# A nanobody against a RelE/ParE family toxin

The target was a type II toxin-antitoxin system RelE/ParE family toxin from an unclassified Roseomonas: MRLVWSAEARQLLSEIRLFIAQDNPSAARATVAAIRATAELLLEYPEAGRAEAELGSRRLPVPRTPYRLHSEVRQDRIVILTVWHGARQWPPASS

The starting binder was a nanobody (VHH): EVQLVESGGGLVQAGGSLRLSCVASGITVSTSQLAWYRQPPGNERDWVATIIGPITVYADSVKGRFTVSRDNAKNTLYLQMNSLEPEDTATYYCWDYGSAIWGQGTLVTVSS

Folding the sequences together gives this model.
Amino acid sequence: MRLVWSAEARQLLSEIRLFIAQDNPSAARATVAAIRATAELLLEYPEAGRAEAELGSRRLPVPRTPYRLHSEVRQDRIVILTVWHGARQWPPASS
Amino acid sequence: EVQLVESGGGLVQAGGSLRLSCVASGITVSTSQLAWYRQPPGNERDWVATIIGPITVYADSVKGRFTVSRDNAKNTLYLQMNSLEPEDTATYYCWDYGSAIWGQGTLVTVSS
């Protein structure tokens, strides 16, 4: 069983890191570390998170962050489909 | 209660341009994480682009040709498609990550 990141998930993780690092590089590192650690848990607990029955995928919160993982279990791998902001609203860019 | 309605699809010649719209209700486009996906005939849905706040990311196959934008006053997400190729032929969907709701799709056909 291996962990694979989709192109969307990889690009989003990079851009989220850069966005946070503009104001708080330490928080950016902590957030990326939490996202990666949560993804690694799926190798031991592939059924973790809330199932999305129609999509055949799962949503797993990243502890102490507003982010969630959207993942799918395949024959020989777990695919991280996307990283998304779990709050209903993203703060506006002009914040 | 969340609805996404795509429009703007049609027939266009290779090399041409088209702008798709996704009108949203039940969510606020400016603060939601939204995506464009496409489903070529006989194939699975493919990721095209995602927008969250000021962040936009694109699939490699469309990077430099497609641009996502928003009109907050109209609560609408756009996909500007330039330099269209026959391989861009697909039904285009918008997707809201928070509600897990798809739109009905709008068909784009690119003729050679």
């Amino acid at each position: 069983m291996r962990l694979v990141w989709s192109a969307e998930a990889r690009q989003l993780l990079s851009e989220i890191r850069l966005f946070i690092a503009q104001d708080n590089p330490s928080a950016a590192r902590a957030t990326v570390a939490a996202i990666r650690a949560t993804a690694e848990l799926l190798l031991e607990y592939p059924e973790a998170g809330r199932a999305e029955a129609e999509l055949g995928s799962r949503r797993l919160p990243v502890p102490r962050t507003p982010y969630r993982l959207h993942s799918e279990v395949r024959q020989d791998r777990i695919v991280i489909l996307t990283v998304w902001h779990g709050a209903r609203q993203w703060p506006p860019a002009s914040s | 209660e969340v609805q996404l309605v795509e429009s703007g699809g049609g027939l266009v010649q290779a090399g041409g341009s088209l702008r798709l719209s996704c009108v949203a209700s039940g969510i606020t486009v400016s603060t939601s994480q939204l995506a464009w996906y496409r489903q070529p005939p006989g194939n699975e849905r493919d990721w095209v682009a995602t927008i969250i706040g000021p962040i936009t990311v694109y699939a490699d196959s469309v990077k430099g040709r497609f641009t996502v934008s928003r009109d907050n006053a109209k609560n609408t997400l756009y996909l500007q498609m330039n330099s269209l190729e026959p391989e861009d032929t697909a039904t285009y969907y918008c997707w809201d990550y928070g509600s897990a709701i798809w739109g009905q799709g709008t068909l784009v056909t690119v003729s050679s």

Residues are numbered sequentially along each chain, not by an antibody scheme, and all mutations are in the binder. Every structure and binding effect described here was computed, not measured.

In the starting model, CDR2 and nearby framework residues lay along a target helix bearing E8, Q11, L12, E15, I16 and F19. CDR1 and CDR3 met the target's strands around R59 and T82 to H85.

## Contacts with the helix and strands

The first design made T50H in CDR2, where threonine hydrogen-bonded to target E8 and packed against E8 and L12. The binder bearing it was predicted to stick far less well than the running best, then the starting sequence. No reliable pose emerged, perhaps because the ring was too bulky for the space.

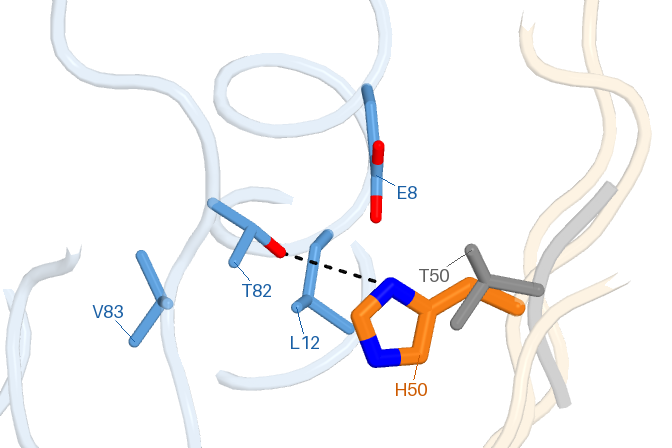
T50H near target E8 and L12, with the old side chain gray, the new one orange and target residues blue. Each close-up shows one of several predicted models, with close polar atoms joined by dashes; the text goes by what most predictions agree on, which may be fewer bonds.

Y58W replaced a CDR2 residue whose backbone hydrogen-bonded to target Q11. The variant was expected to bind about as well as the running best. The bond persisted, as suits a contact that needs no particular side chain.

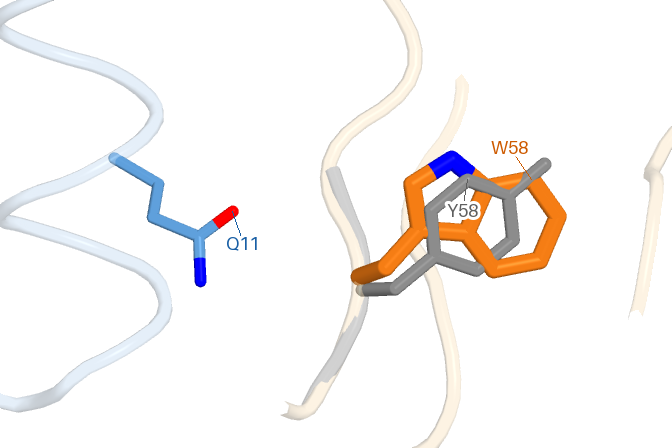
Y58W beside target Q11.

Y97D changed a CDR3 tyrosine that hydrogen-bonded to target E8, bonded through its backbone to R59 and packed against T82 and W84. Modeling suggested a large loss of affinity, with no dependable pose. Aspartate probably suffered both from lacking a ring and from bringing negative charge near E8.

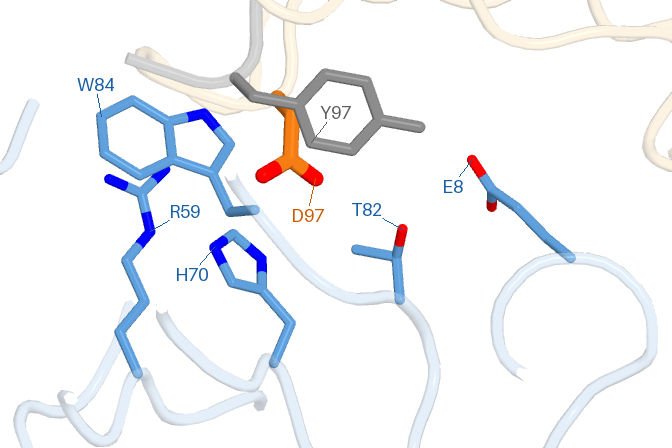
Y97D among target E8, R59, T82 and W84.

The next design combined T28I, Y58W, Y97N and G98L. Besides the two tyrosines, it changed T28, which had no stable contact, and G98, which grazed target R59 and W84. The predicted result was a loss of binding. The pose was uncertain, and although removing the ring at 97 was a reasonable suspect, no mutation could be singled out.

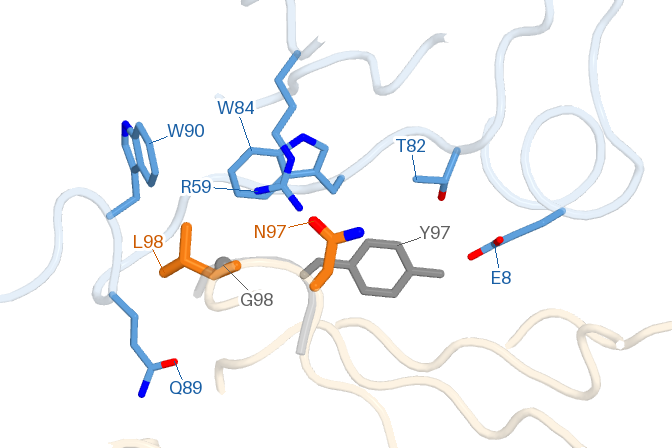
Y97N and G98L near target E8, R59, T82 and W84.

I55V shortened a CDR2 side chain that rested on target E15, I16 and F19. Versus the running best, the variant was predicted to be the weaker binder. It could not be placed reliably; valine, one carbon smaller, may have covered too little of this largely hydrophobic patch.

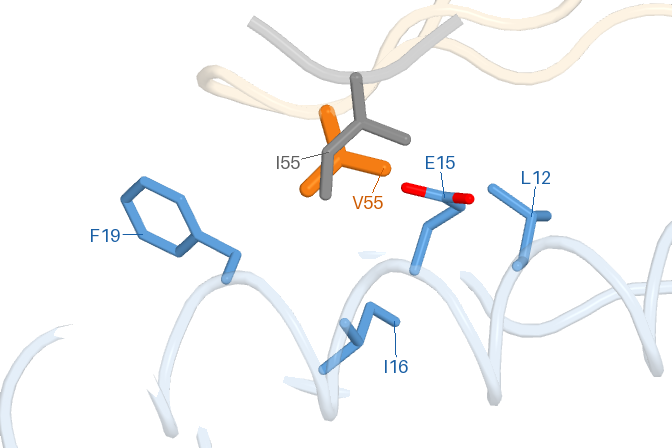
I55V facing target E15, I16 and F19.

T50A changed the threonine that touched target E8 and L12. Predicted recognition deteriorated sharply, and no convincing pose remained. Alanine offers no hydroxyl and less packing surface, so with histidine also disfavored, the position seemed to need a close fit.

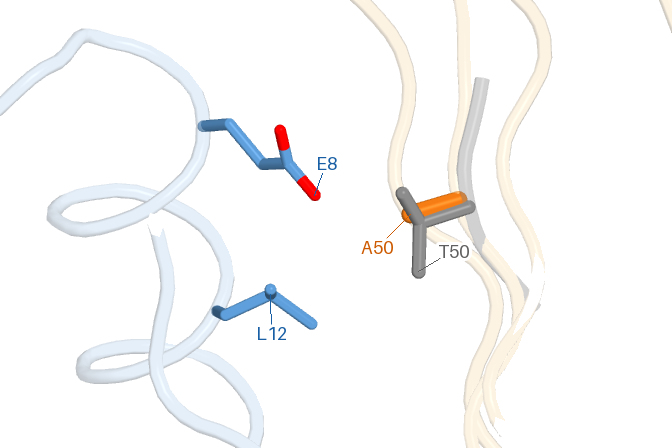
T50A near target E8 and L12.

## CDR2 and its neighboring loops

S32Y, I52L, G53S and G98T came together. Binder S32 had brushed target R88, I52 had packed on H85, G53 had no lasting contact, and G98 had grazed R59 and W84. This binder was predicted to hold the target much more weakly than the running best. With no trustworthy pose, the cause could not be assigned.

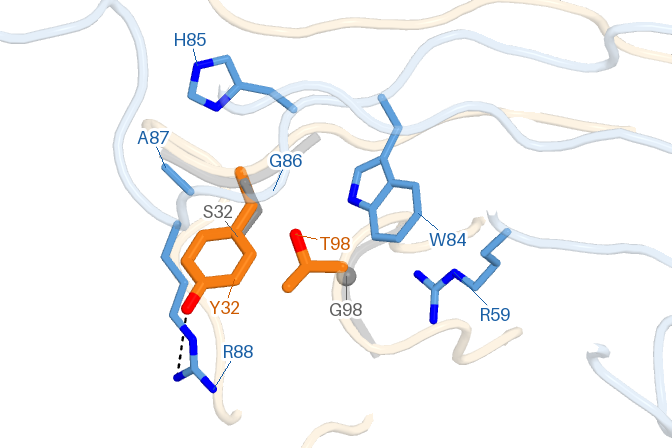
G98T and S32Y near target R59, W84, H85 and R88.

G53R alone replaced that CDR2 glycine, which had no regular partner on the target. The design was expected to bind far worse and gave no reliable pose. The contacts did not explain this, though the loop may need glycine's backbone freedom or lack room for a side chain.

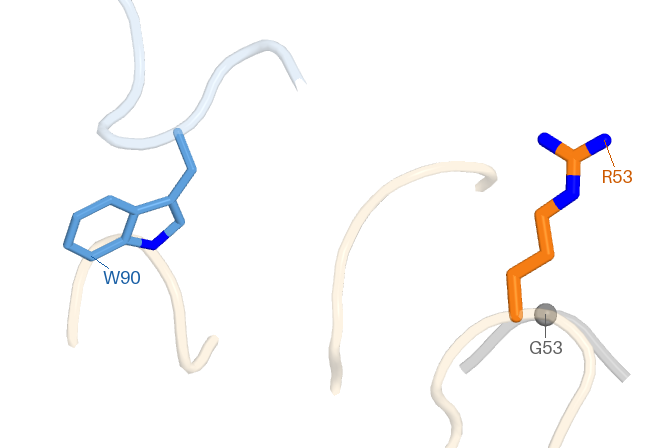
G53R near target W90.

I55L returned to the isoleucine on target E15, I16 and F19. Modeling suggested that the binder retained its affinity. Leucine kept all three contacts, while binder W47 added packing on target Q11 and binder Y97 on target E8. Set beside valine, this implied that size mattered more than branching.

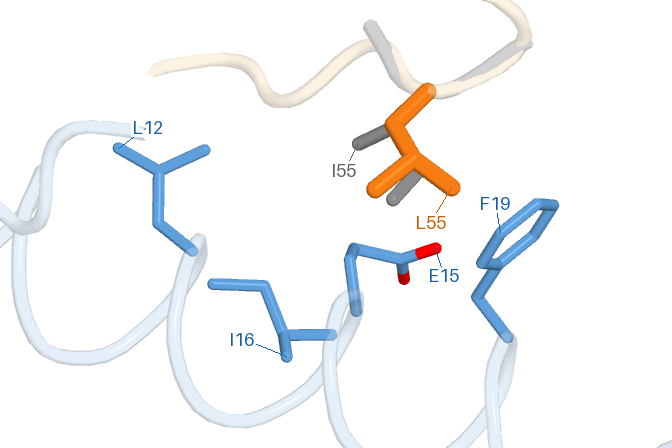
I55L against target E15, I16 and F19.

Another design carried T31Q, I52M, V57N and G98H. Binder T31 had skimmed target R88, I52 had touched H85, V57 had packed on Q11 and L12, and G98 had lain near R59 and W84. A large loss of binding was predicted, without a credible pose. Polar asparagine may have suited target L12 poorly, but it was never tested alone.

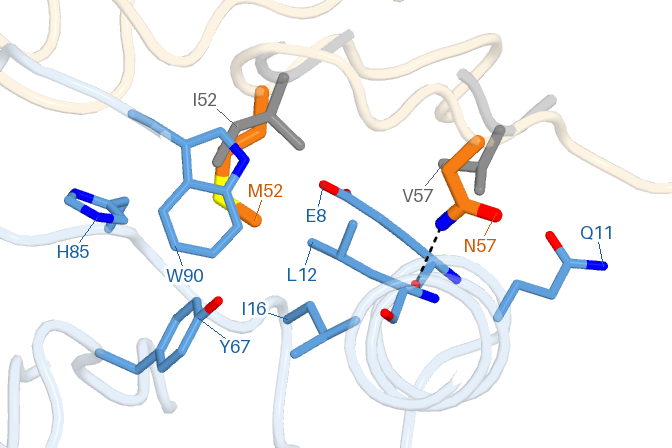
I52M and V57N near target Q11, L12, I16 and H85.

T50Y, Y58T, Y97K and G98V together altered the residues meeting target E8, Q11, L12, R59, T82 and W84. The variant was predicted to be much the weaker binder, and its placement was uncertain. A bulky residue at 50 and loss of the ring at 97 both echoed earlier losses, so either could have contributed.

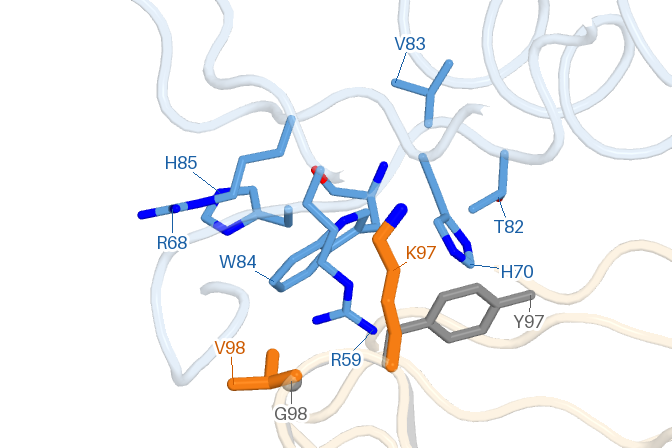
Y97K and G98V near target R59, T82 and W84, with the variant laid onto the earlier design's pose.

## The strand face and the target's C-terminal loop

Y97H again replaced the tyrosine touching target E8, R59, T82 and W84. Predicted recognition continued essentially unaltered. Histidine reproduced both hydrogen bonds and the packing, suggesting that a flat ring with a hydrogen-bond donor was enough.

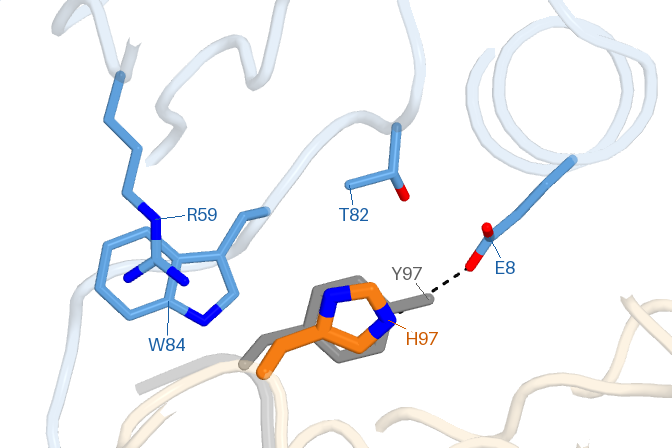
Y97H among target E8, R59, T82 and W84.

T31H changed a CDR1 residue in only glancing contact with target R88. The binder was predicted to stick about as well as the running best. Histidine made the same marginal contact, as expected at the rim of an interface.

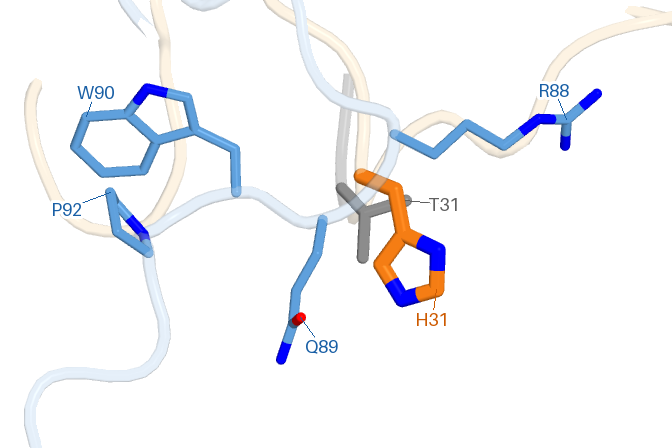
T31H near target R88 and W90.

I52M was then made alone, at the isoleucine that packed on target H85. The design was predicted to bind better and became the running best, making this the first mutation carried forward. Methionine kept H85, reached target I16, Y67 and W90, and made a backbone hydrogen bond to W90. Its long, flexible chain apparently filled a pocket that isoleucine had only begun to enter. The earlier combination containing I52M had therefore probably suffered from its other mutations.

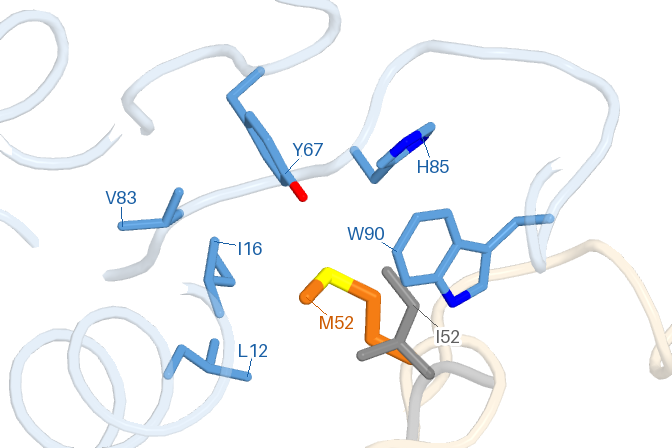
I52M among target I16, Y67, H85 and W90.

M52W replaced this methionine, with its contacts to target I16, Y67, H85 and W90. Modeling suggested a steep fall in affinity, and methionine stayed. Tryptophan added packing on target L12 and W84, but the backbone bond to W90 disappeared and binder I55 lost target I16. The rigid ring probably overfilled the pocket and displaced its neighbor.

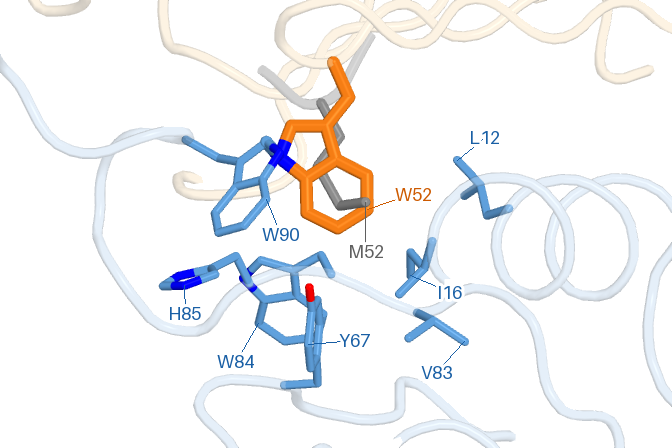
M52W among target L12, I16, Y67, W84, H85 and W90.

## CDR3 and the helix contacts

A100R changed a CDR3 alanine that lightly touched target E52 and R59. The predicted result was an improvement in binding, and it joined I52M in the running best. Arginine packed on target E52 and formed a salt bridge with it. That pairing seemingly outweighed the like charge of nearby target R59 and two lost hydrogen bonds, from binder Y37 to target E8 and from the binder G98 backbone to target R59.

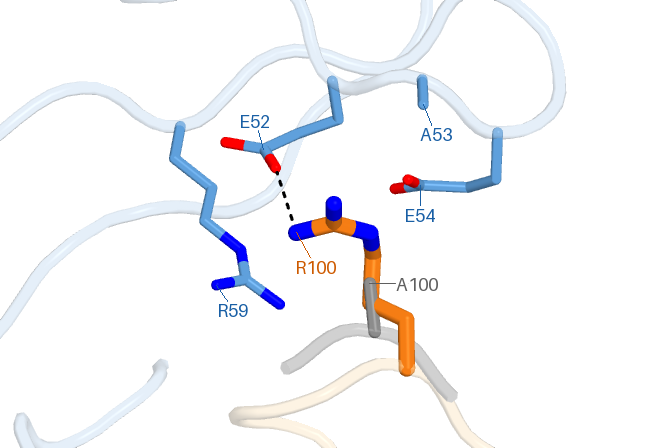
A100R near target E52 and R59.

I55L, A59I, Y97H and G98L were added together. Binder I55 had packed on target E15, I16 and F19, A59 had no steady contact, Y97 had engaged E8, R59, T82 and W84, and G98 had grazed R59 and W84. Versus the running best, the variant was predicted to be the stronger binder, and all four were kept.

Binder L55 extended to target W90. Binder H97 packed on target H70, T82 and W84 without tyrosine's hydrogen bonds, while binder I59 and L98 made little or no contact. Binder Q33 traded bonds to the target's V83 and H85 backbone for one to T82, and binder Y58 lost its bond to target Q11. Binder W47 gained packing on target Q11, and binder M52 on target W84. Since I55L and Y97H had each been neutral in the starting sequence, the gain may have come from a collective repacking, and no one mutation could take the credit.

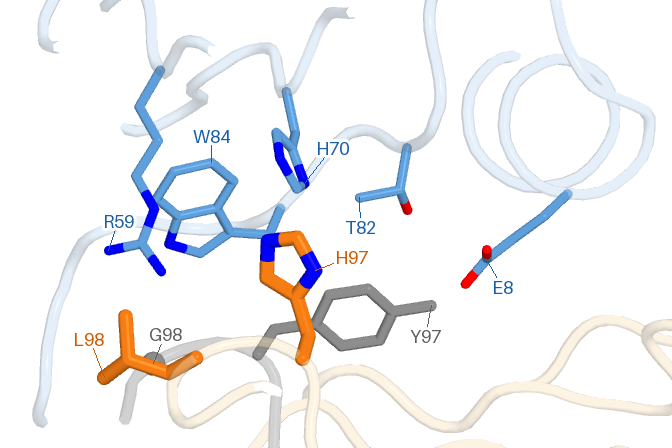
Y97H and G98L near target R59, H70, T82 and W84.

T50N replaced the threonine, which now both bonded to and packed on target E8. Predicted recognition deteriorated greatly, and threonine stayed. Asparagine kept the hydrogen bond but not the packing. Binder Y37 and H97 gained bonds to target E8, while binder Q33 lost its bond to target T82 and H97 its packing on target H70. Bonding to E8 was apparently not enough without threonine's compact shape.

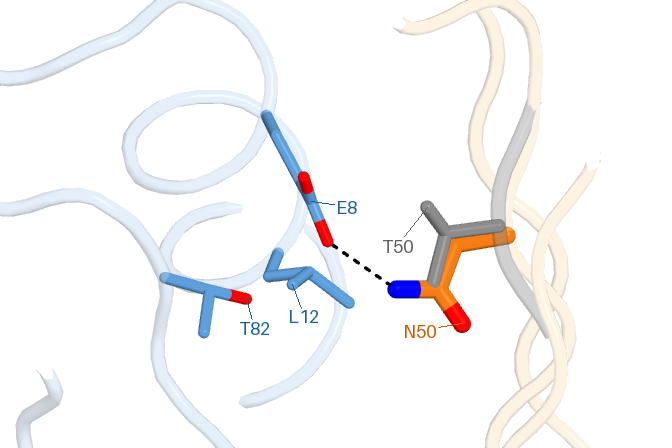
T50N near target E8, L12 and T82.

## The whole interface

The best design overall carried I52M, I55L, A59I, Y97H, G98L and A100R: EVQLVESGGGLVQAGGSLRLSCVASGITVSTSQLAWYRQPPGNERDWVATIMGPLTVYIDSVKGRFTVSRDNAKNTLYLQMNSLEPEDTATYYCWDHLSRIWGQGTLVTVSS

It was predicted to bind far better than the start, with moderate confidence in the modeled interface. In this final model, binder R100 hydrogen-bonded to target H70, and the salt bridge to target E52 was no longer seen.

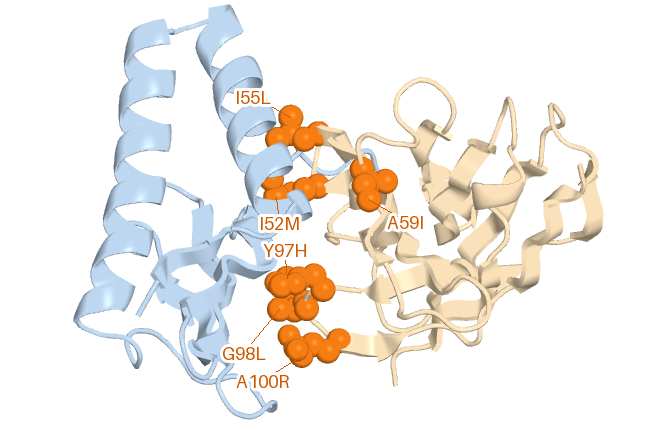
The final complex, with the target pale blue, the binder pale orange and side chains that differ from the start as orange spheres.

The predictions favored a closely fitted, hydrophobic CDR2. That meant flexible methionine at binder position 52, among target L12, I16, W84, H85 and W90, and leucine or isoleucine at 55, over target E15, I16 and F19. They also favored threonine at binder 50 against target E8, a tyrosine or histidine ring at 97 on target T82 and W84, and arginine at 100 toward target E52 and H70. Binder Q33, W47, P54 and V57 supplied further contacts, and D60 and K63 hydrogen-bonded to target Q11, but none was tested alone.

Binder positions 31 and 58 each tolerated a larger ring-bearing side chain without predicted gain. The models disfavored every tested replacement of binder T50 or G53, along with tryptophan at 52, valine at 55 and aspartate at 97.